# A nanobody against a HEPN domain protein, change by change

The surface this nanobody covers lies on a HEPN domain-containing protein from Desulfobacterales, where two distant stretches of chain meet. One is a helix offering tyrosine, lysine, isoleucine and histidine, followed by a loop. The other, near the C-terminus, mixes loop and helix and carries several charged side chains.

Target sequence: MPAKDKHLDIIDRNYKTLIHLSNPEPSDYTEWCIIIIYYMAFHYIQAYLDVNINEHPSSHAVLQNKIKNITQLKPLYGKYRQLEDDSRKARYEGQGFTIYSIRSDNLKNFQEIQNMIFTLLNIQDRQKYDLYKLFPLKRHS

Starting nanobody: EVQLVESGGGVVQPGGSLRLSCVASRISVSDNVMAWYRQTPGNQRDWLATITDRGITVYADSVKGRFTVSRDNAKNTVYLQMNSLRPEDTALYYCRDNTNRYWGQGTLVTVSS

This is the structural model for those sequences.
Amino acid sequence: MPAKDKHLDIIDRNYKTLIHLSNPEPSDYTEWCIIIIYYMAFHYIQAYLDVNINEHPSSHAVLQNKIKNITQLKPLYGKYRQLEDDSRKARYEGQGFTIYSIRSDNLKNFQEIQNMIFTLLNIQDRQKYDLYKLFPLKRHS
Amino acid sequence: EVQLVESGGGVVQPGGSLRLSCVASRISVSDNVMAWYRQTPGNQRDWLATITDRGITVYADSVKGRFTVSRDNAKNTVYLQMNSLRPEDTALYYCRDNTNRYWGQGTLVTVSS
């Protein structure tokens, strides 16, 4: 199986894990949700590298360097770095995230990465994940 | 407001089957993340299964292989097909629109000999 397809399968499995964590409320597991959102983005970048340069970096640091130095990925560098930094904070610093900050920052950055990768790999929009539907804000009562 | 109406509960013998229905109004079930939960007296509601806007399904380990969530977009209805029912499946079953945080009223399932 092509490595791109393996990465897309991993993203799908991570999405299903995110569904697990969101029931009944994602607010109980915000740190883990942050970590999973980051890994979904990581694997999108890996899918691009497989298809376009036949590379399969095994470390986060090598992958960051590739994003920074590949012209078509460079616009994503800041977005990816923010996701990775929040994932590190979630794992090691015990930082509390809110549903609001996840929607305004992490989901926004993820969506932009997903959109770019789908364009670059010519993947159909119906295959995009709408993560906002897993992280609802309360509406006015 | 979103309204969710569950039906199809009843009394069934162990090993039996039931299909629960959840009819939605004021939302489209195909645009939302819809889920099934159950509750026994004195306990929290337990998540069972989810069907997403993309039609992706996920199951709690306790019901995987026995329960199937599905939907009929034309009827704006989500289903829970429950097979190989056990006495411990006795509970009040709820449909939920997780995207908008709305609960149905529940439908009672009793599994007893």

Every structure and every shift in binding described here is a computed prediction, not a measurement. Residues are numbered sequentially along each chain, not by an antibody scheme. Each mutant is built on, and compared with, the best design so far, called the parent.

## T52S/R54N

In the binder's CDR2, Thr52 rests against target Tyr15 and Ile19. Binder Arg54 lies along target Gln127 and Tyr129 and hydrogen-bonds to the backbone of Arg126 and Gln127. What happens to binding when they become serine and asparagine?

Result: It is predicted to go up, and this mutant becomes the parent. Ser52 keeps only the Tyr15 contact, while Asn54 hydrogen-bonds to target Gln127 and the backbone of Lys128. Binder Ile56 and Thr99 gain contacts with target Tyr129 and Lys133, respectively. Shorter side chains may let the binder settle closer.

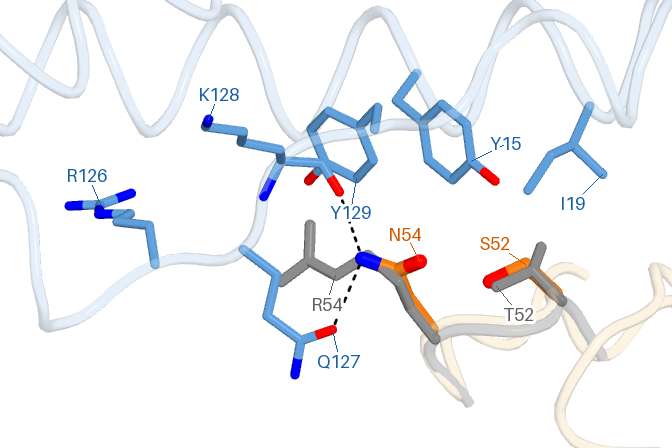
T52S/R54N, with old side chains in gray, new ones in orange, and target residues including Tyr15, Ile19, Gln127 and Lys128 in blue. Each close-up shows one of several predicted models, with close polar atoms joined by dashes; the discussion ignores those that don't recur across predictions.

## S52R/I56L

Binder Ser52 touches target Tyr15, and binder Ile56 sits against Tyr15, Lys16 and Tyr129. Does swapping them for arginine and leucine help or harm binding?

Result: It harms predicted binding severely, and the parent stays. The mutant cannot be placed reliably on the target, so there are no new contacts to read. Arginine may be too large for the space beside Tyr15, though the leucine could share the blame.

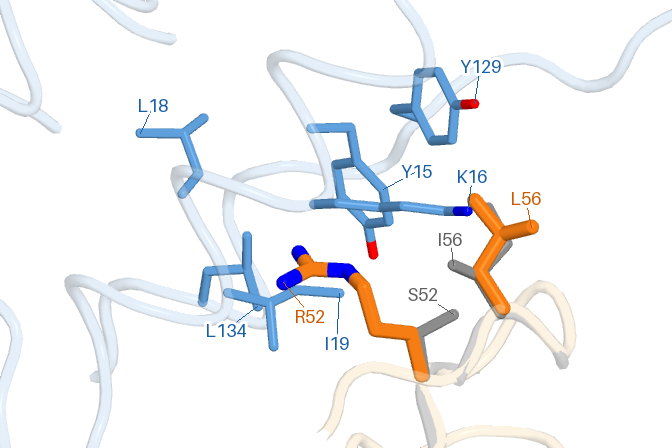
S52R/I56L laid onto the parent's pose, near target Tyr15, Lys16, Ile19 and Tyr129.

## N54G/T99P

Binder Asn54 hydrogen-bonds to target Gln127 and the Lys128 backbone. In CDR3, Thr99 leans on target Lys133 and bonds to its backbone. How do glycine at 54 and proline at 99 change binding?

Result: They erode it sharply in the prediction, leaving no trustworthy pose. Neither residue has a side chain that can hydrogen-bond, and both can reshape a loop, so either change could be responsible.

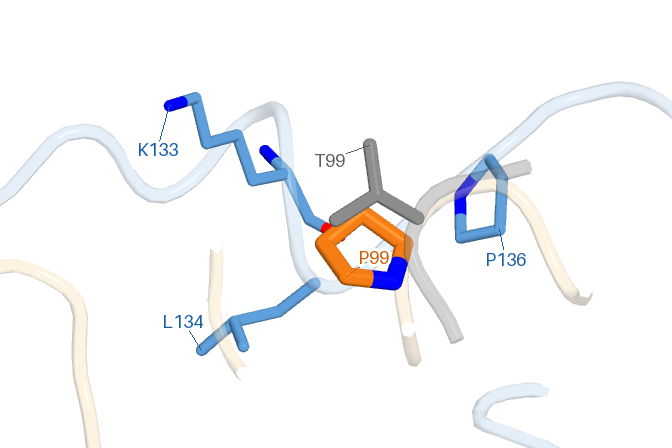
T99P beside target Lys133, Leu134 and Pro136.

## N54Y/T99D

The parent still has Asn54 against target Gln127 and Lys128, and Thr99 against target Lys133. Are tyrosine at 54 and aspartate at 99 an improvement?

Result: No, a large predicted regression. Tyr54 touches target Tyr15, Gln127 and Tyr129 and bonds to the backbone of Lys128 and Asp130. But Asp99 only grazes target Lys133 and Pro136, and binder Val33 loses Lys133 too. The loosening around Lys133 may outweigh anything tyrosine adds, although the two changes cannot be separated.

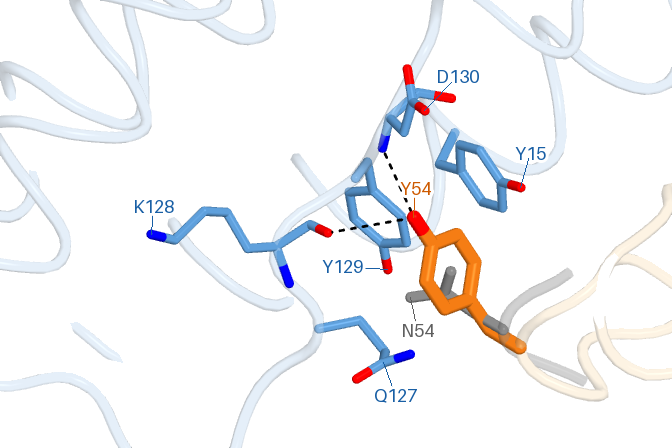
N54Y among target Tyr15, Gln127, Lys128, Tyr129 and Asp130.

## N54R

Binder Asn54, the partner of target Gln127 and Lys128, returns to arginine while Ser52 stays. Is it correct to say that this mutant outperforms the parent?

Result: No, it is predicted to underperform. Arg54 lies on target Gln127 and Tyr129 and bonds to the Gln127 backbone. Binder Ser52 gains a hydrogen bond to target Tyr15 and binder Tyr102 reaches target His140, but binder Ile56 loses Tyr129. This lone change shows that asparagine is favored here, perhaps because it fits the target loop while leaving Tyr129 available to Ile56.

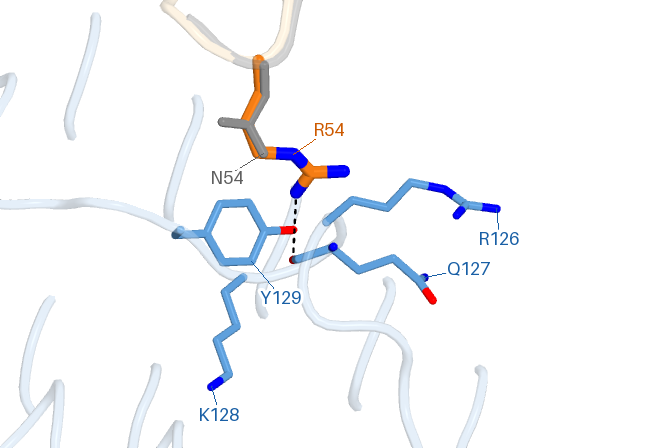
N54R along the target stretch from Arg126 to Tyr129.

## N98Q

Asn98, in the binder's CDR3, hydrogen-bonds to target Asn23. What happens to binding with glutamine, the same amide on a chain one carbon longer?

Result: It is expected to rise, and N98Q is carried forward. Gln98 bonds to both Ser22 and Asn23 of the target, probably thanks to its extra reach. The gain comes even though binder Asn54 loses its hydrogen bond to target Gln127.

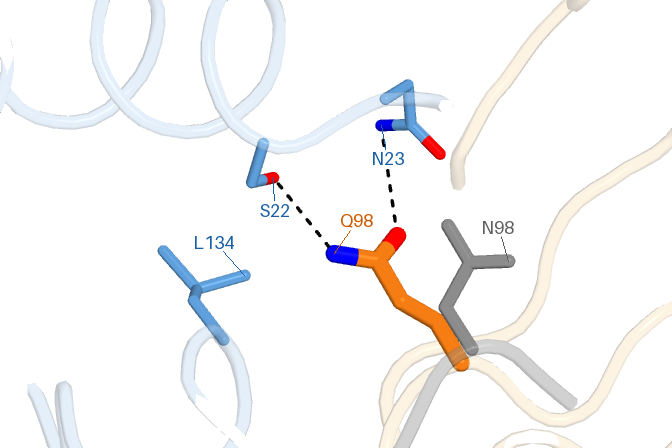
N98Q near target Ser22, Asn23 and Leu134.

## S52N

Binder Ser52 sits against the ring of target Tyr15. Does a somewhat larger polar residue, asparagine, help or harm?

Result: It harms modelled binding greatly. Asn52 gains a hydrogen bond to Tyr15, but binder Ile56 leaves target Tyr15 and Lys16 for Gln127. Binder Thr50 loses its bond to target Asn23, and binder Asp53 comes near the like charge of target Asp130. Extra bulk here seems to disturb the fit of the surrounding CDR2.

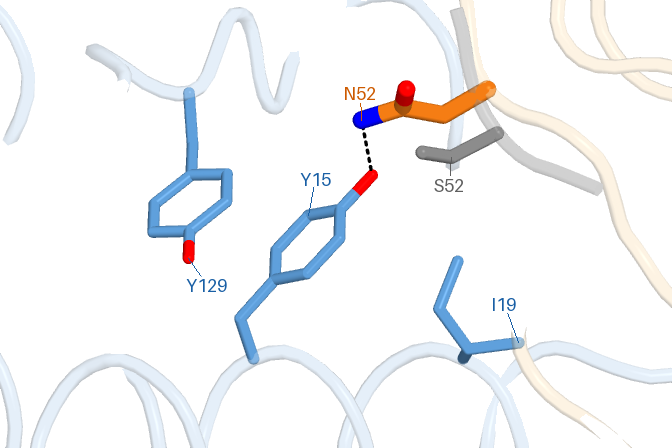
S52N beside target Tyr15, Ile19 and Tyr129.

## V58L/R101G

Binder Val58 nestles among target Lys16, Ile19 and His20. Binder Arg101 forms a salt bridge with target Glu25 and touches Pro136 and Arg139. How do leucine at 58 and glycine at 101 alter binding?

Result: They erode predicted binding badly, and no dependable complex emerges. Leucine may crowd the target helix, or glycine may make CDR3 too flexible. This mutant cannot tell us which.

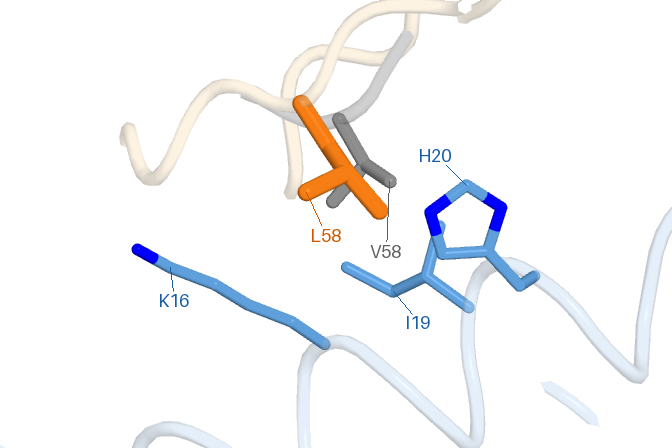
V58L facing target Lys16, Ile19 and His20.

## N54G/Q98N

Binder Asn54 touches target Gln127 and bonds to the Lys128 backbone, while binder Gln98 bonds to target Ser22 and Asn23. Is glycine at 54, with asparagine back at 98, an improvement?

Result: No, the computed regression is large. Gly54 bonds to Gln127 through its own backbone but loses Lys128, and Asn98 reaches only Asn23. Binder Asp53 also approaches target Asp130. Undoing N98Q probably explains part of the drop, and losing the side chain at 54 may add to it.

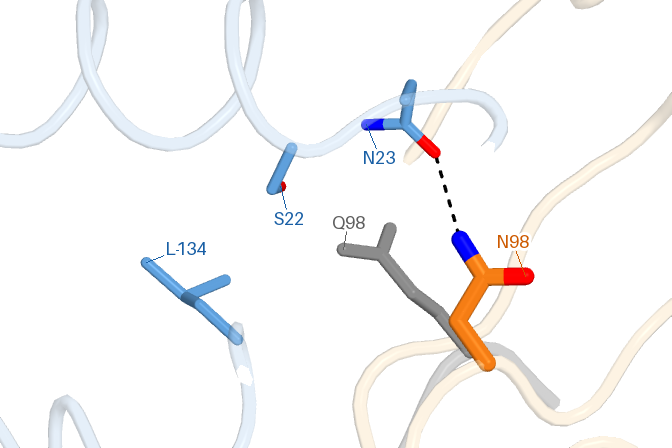
Q98N near target Ser22, Asn23 and Leu134.

## R101A

Binder Arg101 pairs with the opposite charge of target Glu25 and lies against Pro136 and Arg139. Does a mutant with alanine here outperform the parent?

Result: Yes, it is predicted to, and it becomes the parent. The salt bridge goes, and Ala101 touches only Pro136. Binder Gln98 now rests on target Leu134 and bonds to its backbone, while both Gln98 and binder Thr50 lose their bonds to target Asn23. An exposed salt bridge is often worth little, and removing a long, positive side chain beside target Arg139 may let CDR3 sit more comfortably.

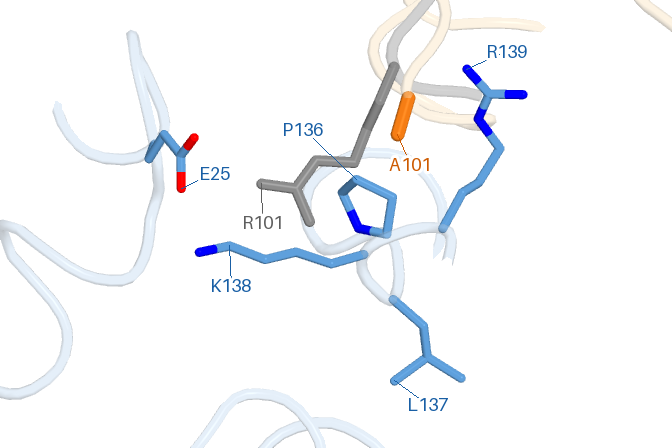
R101A with target Glu25 and the stretch from Pro136 to Arg139.

## D53E

Binder Asp53 lies against target Lys133 and forms a salt bridge with it. What happens to binding when glutamate holds the same charge farther out?

Result: It is predicted to go down. Glu53 still touches Lys133, but the salt bridge is gone, and binder Gln98 loses its bond to target Ser22 and its packing against Leu134. The charge apparently needs to sit at aspartate's distance.

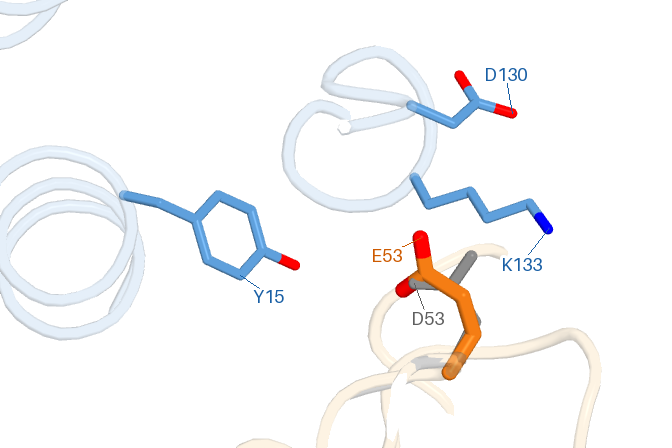
D53E near target Tyr15, Asp130 and Lys133.

## T99S

Binder Thr99 contacts target Lys133 and hydrogen-bonds to its backbone. Serine keeps the hydroxyl and drops the methyl group. Does that help or harm?

Result: Neither, really. Predicted binding is about level, and the parent keeps threonine. Ser99 makes the same contacts, suggesting that the methyl is dispensable. Binder Asp53 loses its packing and salt bridge with Lys133 and nears target Asp130, and the contacts do not explain why this has no evident cost.

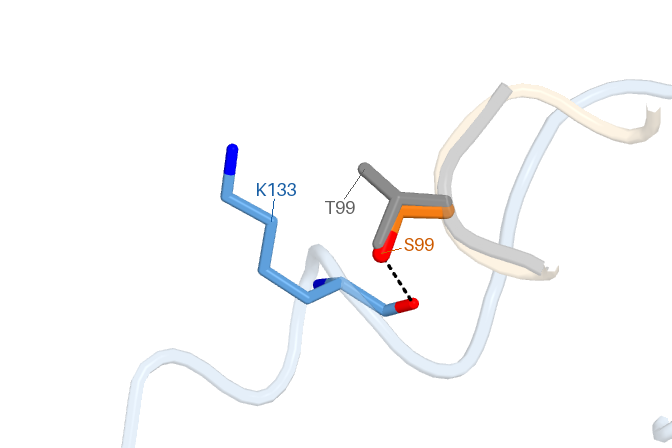
T99S beside target Lys133.

## V33F/V58F

Val33, in the binder's CDR1, meets target Lys133 and Leu134, and binder Val58 meets target Lys16, Ile19 and His20. How does phenylalanine at both positions change binding?

Result: It cuts expected binding steeply, and the binder's placement becomes uncertain. The valines probably occupy snug spaces, at least one of which cannot take an aromatic ring.

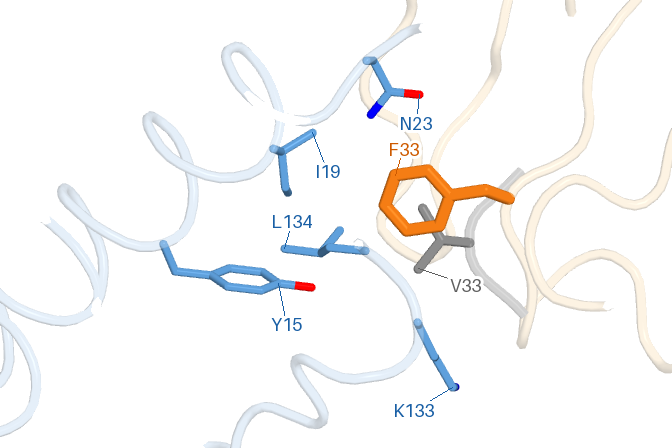
V33F among target Tyr15, Ile19, Asn23, Lys133 and Leu134.

## N54K/Y59D

In this parent, binder Asn54 bonds to both target Gln127 and the Lys128 backbone, while binder Tyr59 only brushes target His20. Are lysine at 54 and aspartate at 59 an improvement?

Result: No, a predicted regression. Lys54 bonds to the target backbone at Arg126 and Lys128 but gives up Gln127. Asp59 remains at the fringe of His20, and binder Gln98 loses its packing against target Leu134. Lysine may be too long, as arginine seems to be, but an effect of Y59D cannot be excluded.

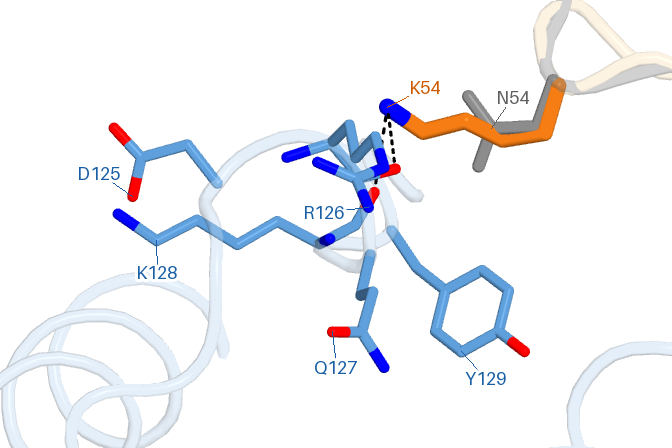
N54K along the target stretch from Asp125 to Tyr129.

## T99W

Binder Thr99, which holds target Lys133 by packing and by a hydrogen bond to its backbone, becomes tryptophan. Is it correct to say that this mutant beats the parent?

Result: No, it falls far short in the prediction. Trp99 loses Lys133 and merely skims target Pro136, Leu137 and Arg139. Binder Gln98 gains a bond to the backbone of target Ser22 but lets go of Leu134, and binder Ala101 leaves Pro136. The large ring probably pushes CDR3 away from this stretch.

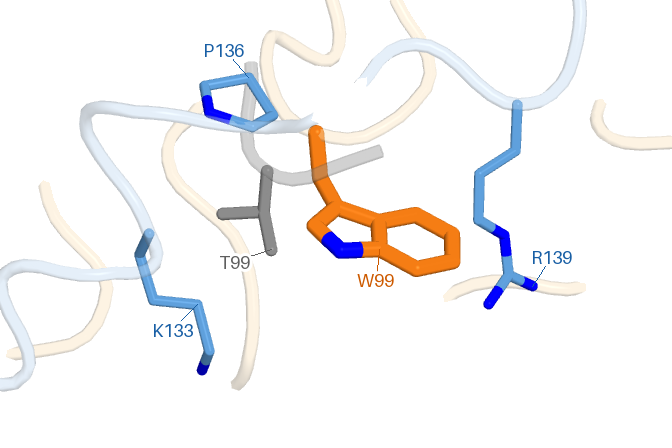
T99W near target Lys133, Pro136 and Arg139.

## D53S/Y102R

Binder Asp53 makes its salt bridge with target Lys133, and binder Tyr102 rests on target Arg139. What happens to binding with serine at 53 and arginine at 102?

Result: It is expected to fall. Ser53 still touches Lys133, with a hydrogen bond replacing the salt bridge, and Arg102 finds no lasting partner. Binder Gln98 loses its bond to target Ser22 and its packing against Leu134. Both changes make the binder more positive near positive target residues, so either may contribute.

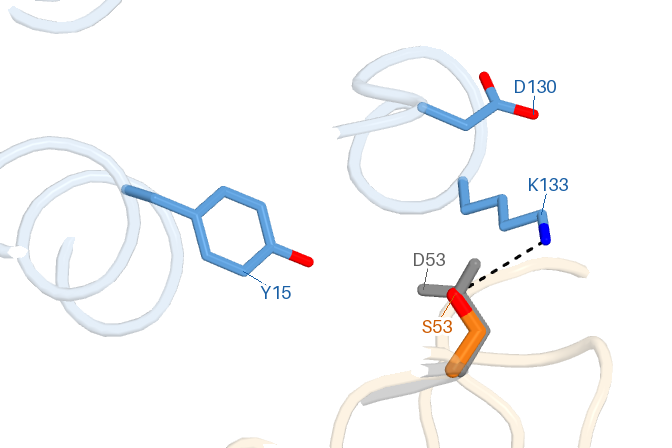
D53S near target Tyr15, Asp130 and Lys133.

## I56V

Binder Ile56 fits against target Tyr15, Lys16 and Tyr129. Does trimming it by one carbon to valine help or harm?

Result: Neither. Computed binding is about the same, and isoleucine stays. Val56 keeps Tyr15 and Lys16 but loses Tyr129, which suggests that the helix contacts matter more, and that losing Tyr129 does not by itself explain N54R.

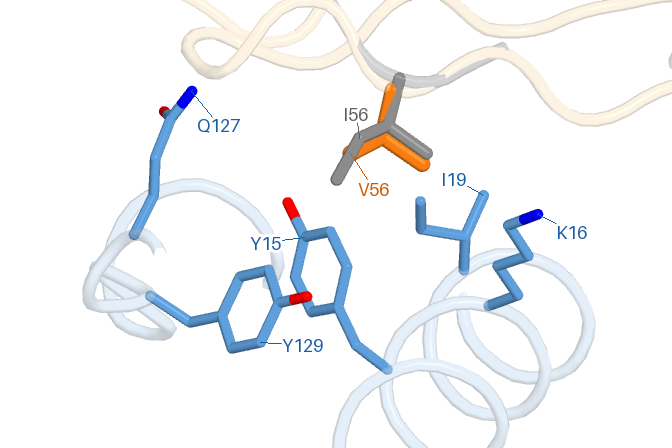
I56V among target Tyr15, Lys16, Ile19, Gln127 and Tyr129.

## What does this target want from a binder?

The best design overall carries T52S/R54N/N98Q/R101A. It is predicted to bind far better than the starting nanobody, and its interface is modelled with confidence.

Final nanobody: EVQLVESGGGVVQPGGSLRLSCVASRISVSDNVMAWYRQTPGNQRDWLATISDNGITVYADSVKGRFTVSRDNAKNTVYLQMNSLRPEDTALYYCRDQTNAYWGQGTLVTVSS

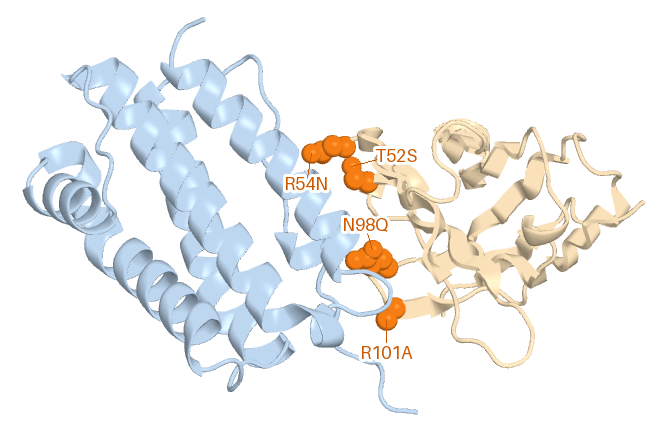
The whole final complex, with the target in pale blue, the binder in pale orange, and side chains that differ from the start as orange spheres.

Along the target helix from Tyr15 to His20, the predictions favor compact binder side chains: serine at 52, isoleucine or valine at 56, and valine at 58. Binder Tyr37, Trp47 and Thr50, which are never varied, extend this face over target Ile19, His20, Asn23 and Pro24.

On the C-terminal stretch, they favor polar groups of a suitable length. Binder Asn54 meets target Gln127 and Lys128, and binder Asp53 pairs with Lys133. Threonine or serine at binder position 99 bonds to the Lys133 backbone, while binder Val33 covers Lys133 and Leu134. Binder Gln98 links the two stretches through target Ser22 and Leu134, and binder Ala101 and Tyr102 rest on target Pro136 and Arg139, respectively.

Single changes argue against asparagine at 52, glutamate at 53, tryptophan at 99, and arginine at 54 or 101. Larger residues at 33 and 58, and glycine or proline at the loop positions tried, also fare poorly, though only paired changes test them. Overall, the predictions favor a close fit of modest side chains over added bulk or positive charge.